Our target was an RcnB family protein from Sphingobacterium, possibly just one domain of it. The site combined a helical stretch rich in lysine and arginine with neighbouring loops that offered nonpolar side chains and asparagines.

Here is the target's sequence: MRKIIYFALAIGGLALITPKESSAQHRGNDREWKHEKEHRKYEEKRDKEERKYWEKRDKEDRKYHKKVAKYYRKEYRHGPPAWARAHRYDNRHHVYFRDYKTFYDPYRNGYVYMRNGRWSFSANVPSFMLNVNLGAANIRVVKDVPISRHPEDFYNDYRWD

We started from this 63-residue helical minibinder: SIIELIREILLSIAKELVEMAEELQERLDENGDENEEENDEIEDMIDEISYIIDQILFIRSKL

Structure prediction before any mutation:
């Protein structure tokens, strides 16, 4: 033990005299390697997050364009509901059926009605309206709610009497 | 009368079609985003059924 310590002090003195080049080279390599590793990990994480972000955006864009295309395809194939002609309605606004507390929403292509205190959606004429001549029904064309918004969300903002 | 009978038959057909569309809507509501192709097909079927119902009710309103 003491012989090793004495020998280590002698070597340590020589190491202090030796060019720092060996120690600087070793420390330089360790620091450079660590920085490259940390930098590579950061870049990989950033690239993965960026790719995930763009994949999500692409999926959302495809869903949006598909919905828009489906909306126009349906309008081209079928046009507005048959009752719309009697009202000179152009399928560009929501409609409210005053006697039935029911909206027609052309963007969703269906009807929105109150059931047990909650708004419900049906792609078809609700059962309680099947025996109704909708061409003769009392309607309000809703011009102040954007077509892409749900008209029931604005129900409490207006008087519908 | 024969006309009244036809009107009731048309209403009965419309009710059956509504039930079919509601069953398709339930399947659509149960499906997740991973069923995109099936969901598109179901939506198209509901759209066609809705159009048929609309035409039946229109014809009925003229009788």
């Amino acid at each position: 033990m003491r012989k090793i310590i004495y020998f280590a002090l002698a070597i340590g003195g020589l190491a202090l005299i030796t060019p720092k080049e060996s120690s600087a080279q070793h420390r330089g390599n360790d620091r450079e390697w660590k920085h490259e590793k940390e930098h590579r990990k950061y870049e990989e994480k950033r690239d993965k997050e960026e790719r995930k972000y763009w994949e999500k955006r692409d999926k959302e864009d495809r869903k949006y364009h598909k919905k828009v295309a489906k909306y126009y395809r349906k309008e081209y194939r079928h046009g507005p509901p048959a009752w719309a002609r009697a009202h000179r309605y152009d399928n560009r606004h929501h409609v409210y059926f005053r006697d039935y507390k029911t909206f027609y929403d052309p963007y969703r292509n269906g009807y929105v009605y109150m059931r047990n205190g909650r708004w419900s959606f049906s792609a078809n004429v609700p059962s309680f309206m099947l025996n109704v001549n909708l061409g003769a029904a009392n309607i309000r064309v809703v011009k102040d709610v954007p077509i892409s918004r749900h008209p029931e969300d604005f129900y409490n903002d207006y008087r519908w009497d | 009368s024969i006309i009244e009978l036809i009107r009731e038959i048309l209403l009965s057909i419309a009710k059956e079609l509504v039930e079919m569309a509601e069953e398709l809507q339930e399947r659509l509501d149960e499906n997740g985003d991973e069923n995109e192709e099936e969901n598109d097909e179901i939506e198209d079927m509901i759209d066609e059924i809705s159009y048929i119902i609309d035409q039946i009710l229109f014809i009925r309103s003229k009788l």

Every structure and every change in binding I describe was predicted, and none was measured. A script chose the mutations, always in the binder, and each variant was built on the running best and compared with it.

We began with D40G/I49F, both on the binder's second helix. D40 formed a salt bridge with the target's K66, while I49 only grazed its N124. With these installed, the model predicted an equivalent binder. G40 lost the bridge, F49 stayed marginal, and the binder's S50 lost its hydrogen bond to N124. The bridge was apparently dispensable.

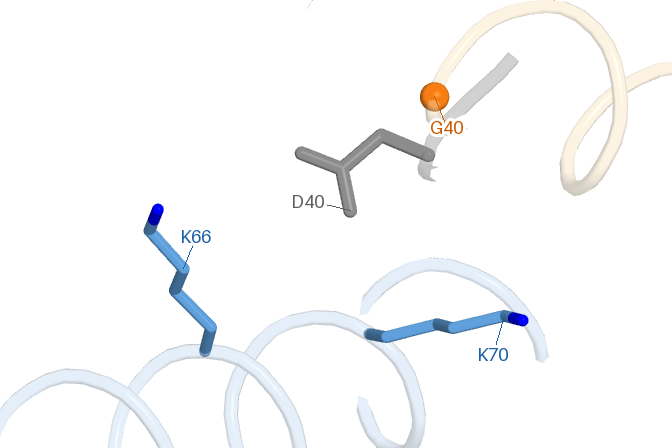
D40G is shown beside the target's K66 and K70, with the old side chain gray, the new one orange and target residues blue. These views use one predicted model apiece and draw its polar contacts as dashes; a bond that most other predictions lack is treated as absent in the text.

E36Q/E43A changed two second-helix glutamates, paired with the target's K66 and K70 respectively. This binder was predicted to grip about the same. Q36 hardly reached K66, and A43 made no lasting contact. Exposed salt bridges compete with water, which may explain why losing them cost so little.

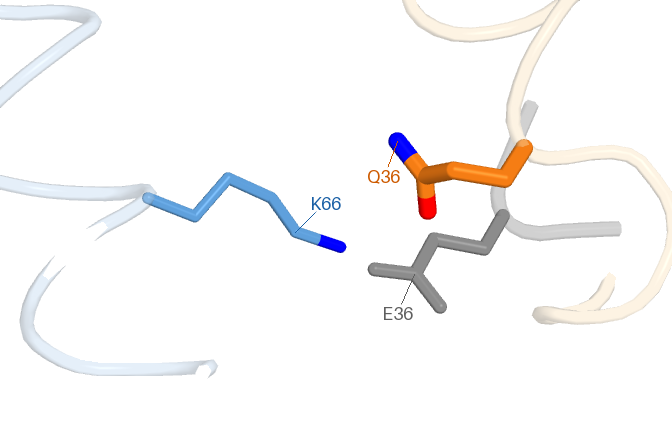
Here is E36Q with the target's K66.

In V18A/Y51R, the first-helix valine had rested on the target's L130, and the second-helix tyrosine on its H78. Predicted affinity fell sharply, and the model could not place the binder reliably. Alanine offers less nonpolar surface, and arginine brings positive charge to an already positive site, so either could have been responsible.

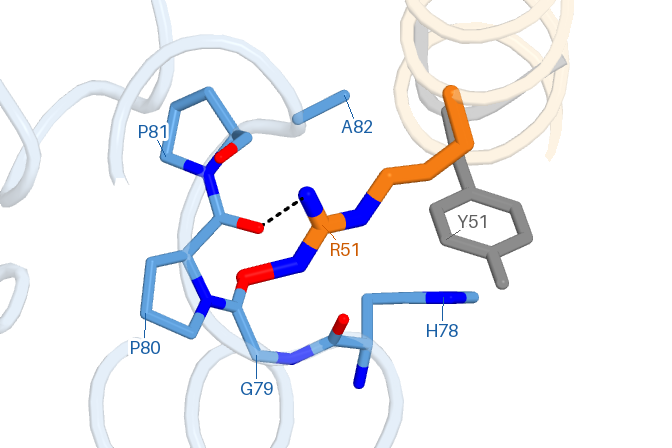
Y51R is shown with the target's H78, P81 and A82.

A21Y/E36A changed a first-helix alanine that brushed the target's N124, along with the glutamate paired with its K66. The computed affinity came out behind. Y21 lay against A123 and N124 and hydrogen-bonded to the A123 backbone, while A36 lost contact. Since E36Q had given up the same bridge harmlessly, I suspect the bulky tyrosine, despite its added contacts.

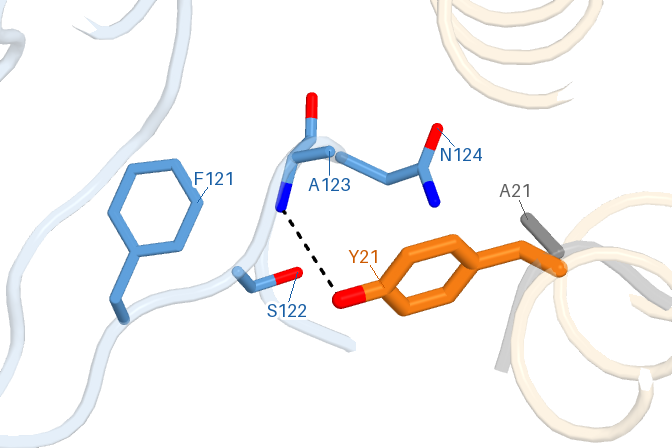
This is A21Y near the target's A123 and N124.

Next came D44E/E48Q, on the second helix. D44 bridged to the target's K70 and R73, and E48 bridged to its R77 and hydrogen-bonded to H78. Predicted binding persisted unchanged. The longer E44 took over R77 as Q48 all but let go, so one acid may have covered for the other.

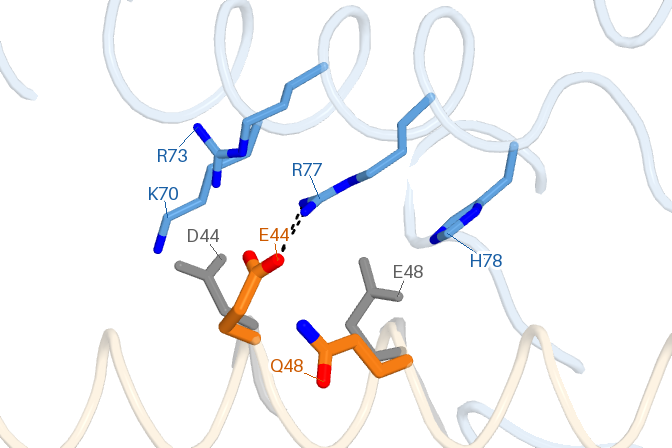
D44E/E48Q is shown with the target's K70, R73, R77 and H78.

In S50A/K62Q, the serine, midway along the second helix, had hydrogen-bonded to the target's A123 backbone and N124, whereas K62 had no lasting partner. The pair helped predicted binding and became the running best. A50 nestled against A123 and N124, and Q62 stayed clear of the target. Alanine favors helices and is easier to bury than serine, making it the likelier contributor.

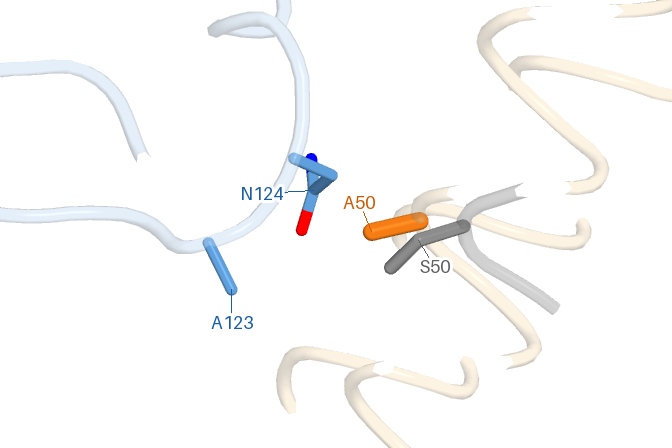
Here is S50A beside the target's A123 and N124.

A50S/R60T changed that alanine against the target's A123 and N124, plus a second-helix arginine hydrogen-bonded to its N131. The prediction was a far inferior binder. S50 regained the A123 backbone bond, but T60 made no lasting contact. The binder's L11 also left the target's L130, although its D33 picked up K63. Undoing the earlier substitution and shortening the arginine may both have hurt.

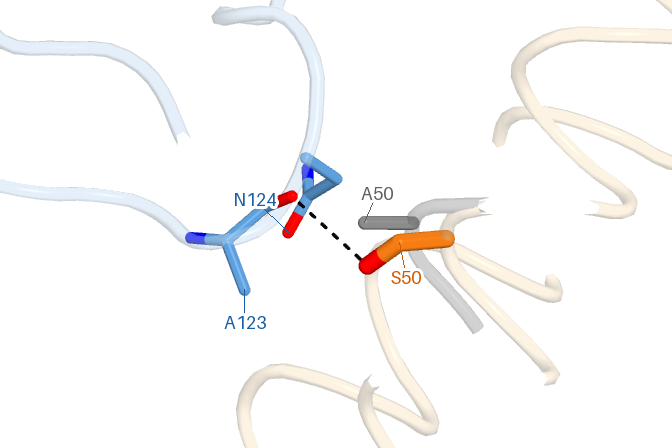
A50S is shown with the target's A123 and N124.

K15Y/D44E changed a first-helix lysine that now only skimmed the target's L130, and the aspartate bridging its K70 and R73. This binder was predicted to grip better, and we carried both mutations forward. Y15 settled on L130, joined by the binder's A14, while E44 switched to the target's R77 and the binder's D33 paired with K59. An aromatic ring suits an exposed leucine, so I lean toward the tyrosine, though D44E may have contributed.

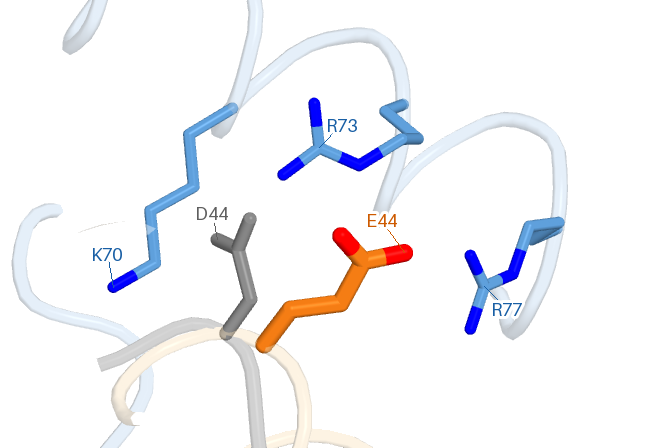
This is D44E among the target's K70, R73 and R77.

For L5I/E48R, the first-helix leucine had no lasting target contact, and the glutamate held the target's R77 and H78. Predicted affinity fell steeply, with no dependable bound arrangement. Neutral glutamine had been tolerated at 48 alongside D44E, but arginine would face another arginine, making repulsion a plausible cause.

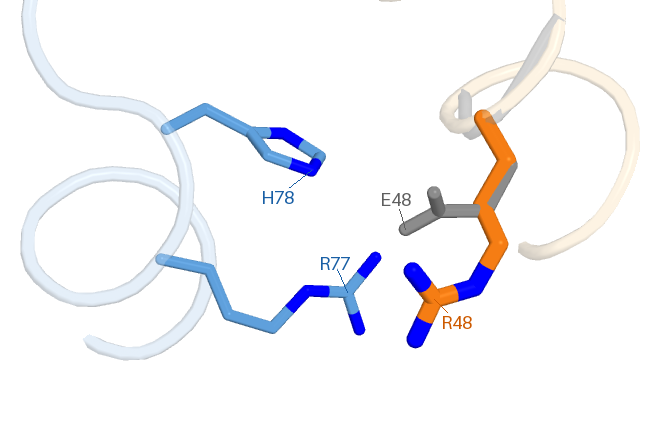
E48R is shown by the target's R77 and H78, with the variant laid onto the earlier design's pose.

D33W/S61L replaced a loop aspartate paired with the target's K59 and a second-helix serine at the fringe of its N133. The computed affinity came out far behind, and the binder found no convincing position. Both mutations put large nonpolar groups by polar partners, but without trustworthy contacts I cannot say which mattered.

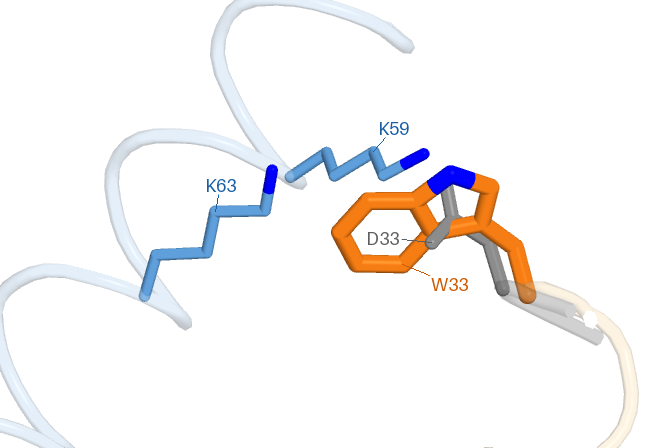
D33W is shown by the target's K59 and K63, with the variant laid onto the earlier design's pose.

In Y15F/I53M, the tyrosine had covered the target's L130, and the second-helix isoleucine had leaned on its N124. Predicted binding deteriorated badly, again without a reliable placement. These look like gentle substitutions, but losing the hydroxyl or trading a branched side chain for a flexible one may have upset the fit.

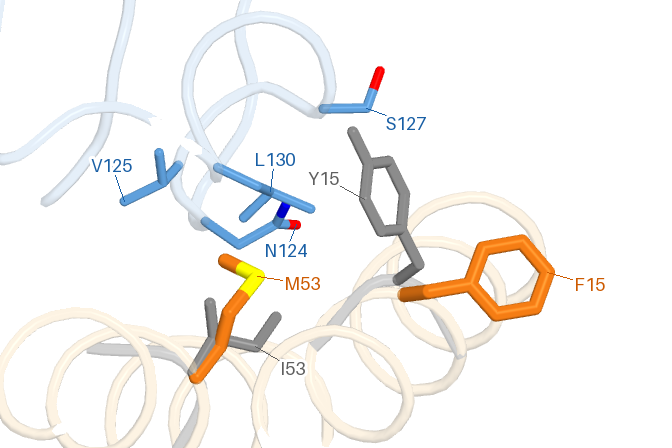
Y15F/I53M is shown near the target's N124 and L130, with the variant laid onto the earlier design's pose.

A50S/Y51F changed neighbours that sat against the target's A123 and N124, and its H78, respectively. The pair hindered predicted binding. S50 bonded to the A123 backbone, F51 stayed on H78, and the binder's D47 gained a hydrogen bond to the target's N109. Serine's return had again accompanied a loss, supporting alanine here, although the missing tyrosine hydroxyl could also have counted.

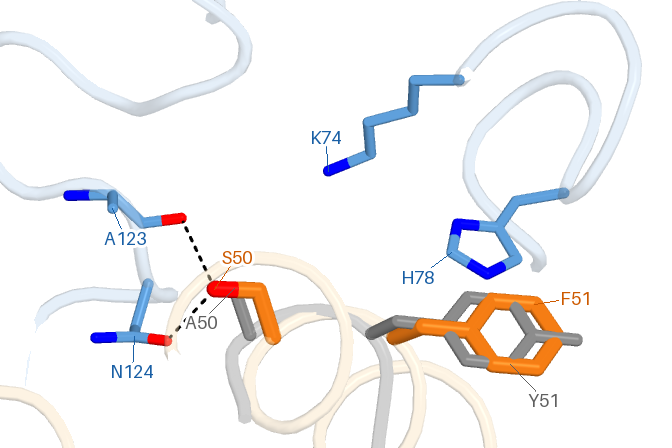
Here is A50S/Y51F with the target's H78, A123 and N124.

A21N/D47Q changed the alanine brushing the target's N124 and a second-helix aspartate then paired with its K70. The model predicted a superior binder, which became the running best. N21 hydrogen-bonded to N124, and Q47 to the target's N109. Amides can both donate and accept hydrogen bonds, so they suit asparagine partners, and either or both could explain the gain.

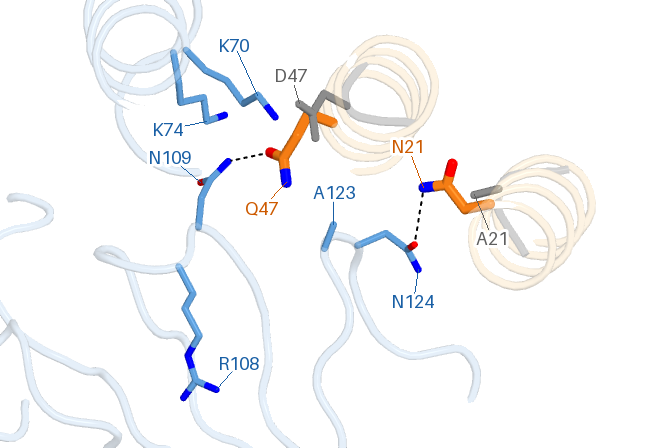
A21N/D47Q is shown with the target's K70, N109 and N124.

Q47L/F58V altered that glutamine on the target's N109 and a second-helix phenylalanine resting on its A82. This binder was predicted to grip worse. L47 lay against K74 instead, and V58 scarcely reached A82. The binder's Y15 gained the target's S127, but its D54 lost both P81 and A82. The missing hydrogen bond and the loosening around A82 were both plausible costs.

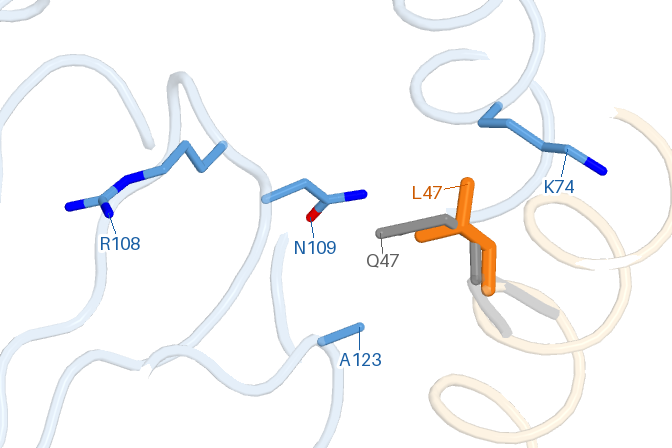
This is Q47L near the target's K74 and N109.

Y15H/V18L changed two first-helix residues that shared the target's L130. Predicted affinity fell a long way. Both replacements still touched L130, and L18 reached S127 too, but the binder's A14 lost contact. The surviving contacts hardly explain so large a drop; perhaps this patch needed a precise shape.

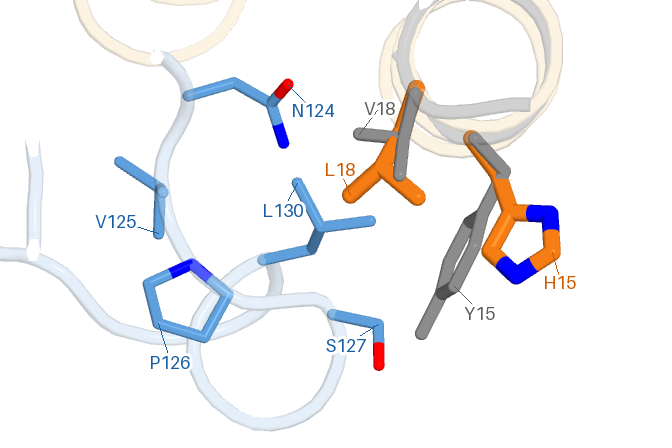
Y15H/V18L is shown by the target's S127 and L130.

In E36I/R60Y, the glutamate had by now only a faint hold on the target's K59 and K63, while the arginine hydrogen-bonded to its N131. The computed affinity came out well behind. I36 made no lasting contact, and Y60 leaned on N131 without the bond. Taken with R60T, this suggested that the arginine's long, hydrogen-bonding side chain mattered.

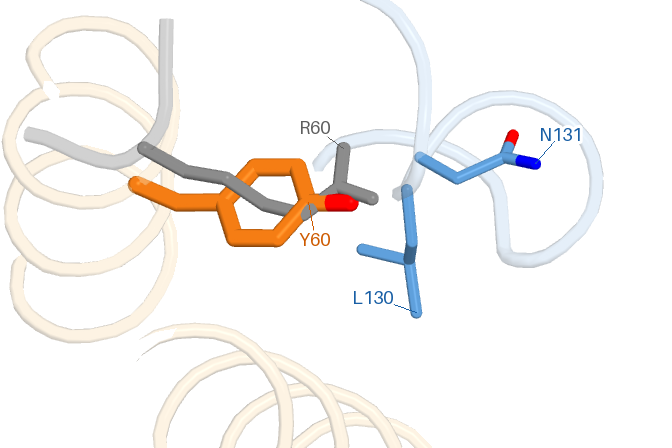
Here is R60Y beside the target's L130 and N131.

Y51Q/I53S replaced the ring on the target's H78 and the isoleucine on its N124. Predicted binding deteriorated. Q51 still touched H78, and N124 gained a hydrogen bond from the binder's S53 and packing from its V18 and N21. The binder's E48, however, lost R77 and H78. The new polar contact apparently could not repay those losses and the reduced nonpolar surface.

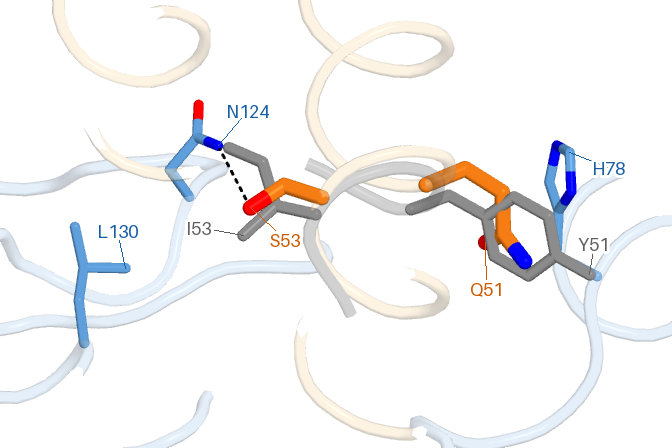
Y51Q/I53S is shown with the target's H78, N124 and L130.

L11S/Y51Q changed a first-helix leucine lying on the target's L130 and N131, together with the tyrosine on its H78. This pair hindered predicted binding. S11 barely reached N131, while Q51 hydrogen-bonded to H78 and the R77 backbone. Elsewhere in the binder, A14 left L130, E48 lost its H78 bond, and R60 moved its bond from N131 to the L130 backbone. Again, new hydrogen bonds seemed a poor exchange for larger packing side chains.

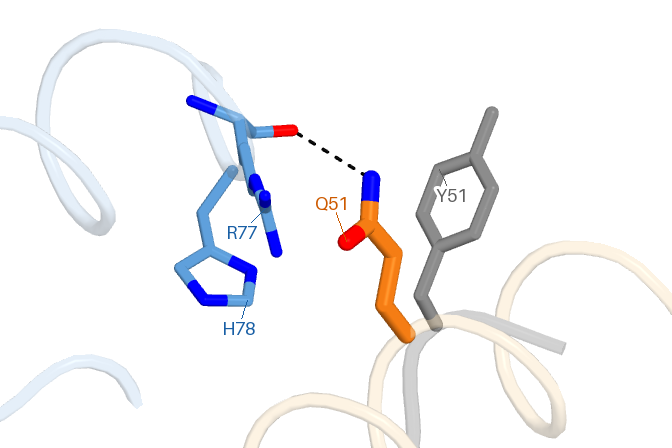
This is Y51Q by the target's R77 and H78.

E44I/I53V changed a glutamate now just grazing the target's R73, and the isoleucine against its N124. The prediction was an inferior binder. I44 brushed Y72 and Y76, and V53 only skimmed N124 and L130. The binder's V18 and N21 closed on N124, but A14 left L130, and E48 traded its R77 bridge for packing on Y76. Losing an acid near the basic stretch and shrinking position 53 could each have unsettled the interface.

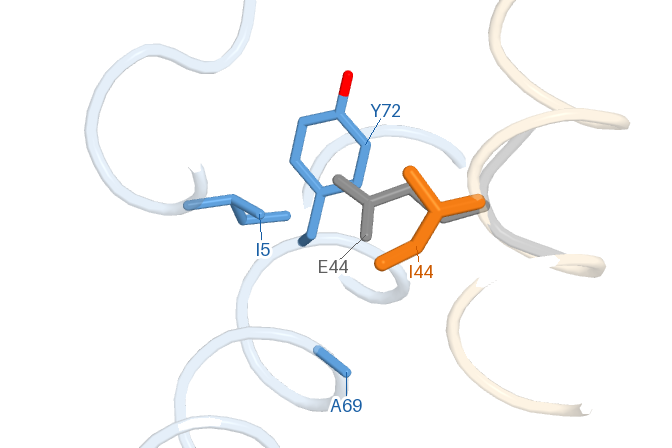
E44I is shown near the target's A69 and Y72, with the old binder laid onto the new pose.

The best design overall therefore carried K15Y/A21N/D44E/D47Q/S50A/K62Q. It was predicted to bind far better than the starting design, with a confidently modelled interface.

Here is its sequence: SIIELIREILLSIAYELVEMNEELQERLDENGDENEEENDEIEEMIQEIAYIIDQILFIRSQL

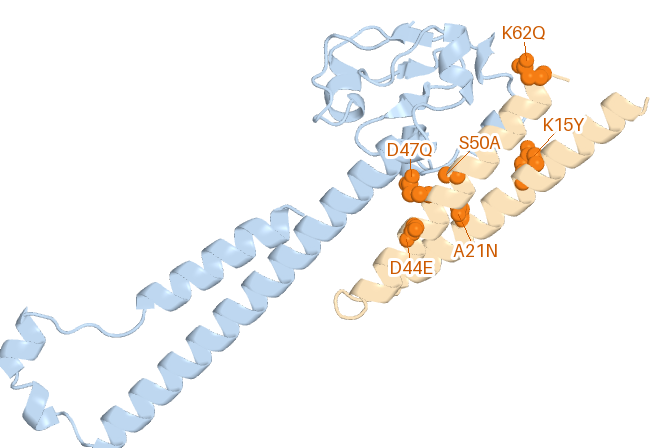
The whole final complex is shown with the target pale blue, the binder pale orange and the side chains that differ from the start as orange spheres.

So what did this target want? Mutations came in pairs, so individual credit remains an inference. The predictions favored a close-fitting, largely nonpolar cover over the target's L130, supplied by the binder's L11, A14, Y15, V18 and L57. Against the target's A123 and N124, they favored a small alanine at binder position 50 and isoleucine at 53. The binder's Y51 and F58 laid aromatic rings on the target's H78 and A82, with its D54 bonding to the A82 backbone.

Around that packing, the predictions favored hydrogen-bonding partners for the target's asparagines: the binder's N21 for N124, Q47 for N109 and R60 for N131. Acids suited the basic stretch, although the bridges from binder positions 36, 40 and 43 seemed expendable. The things to avoid, by these predictions, were positive charge facing the target's R77 and H78, bulky nonpolar groups at binder positions 21, 33 or 61, and swapping fitted packing residues for polar ones, or even for near relatives, around the target's L130 and N124.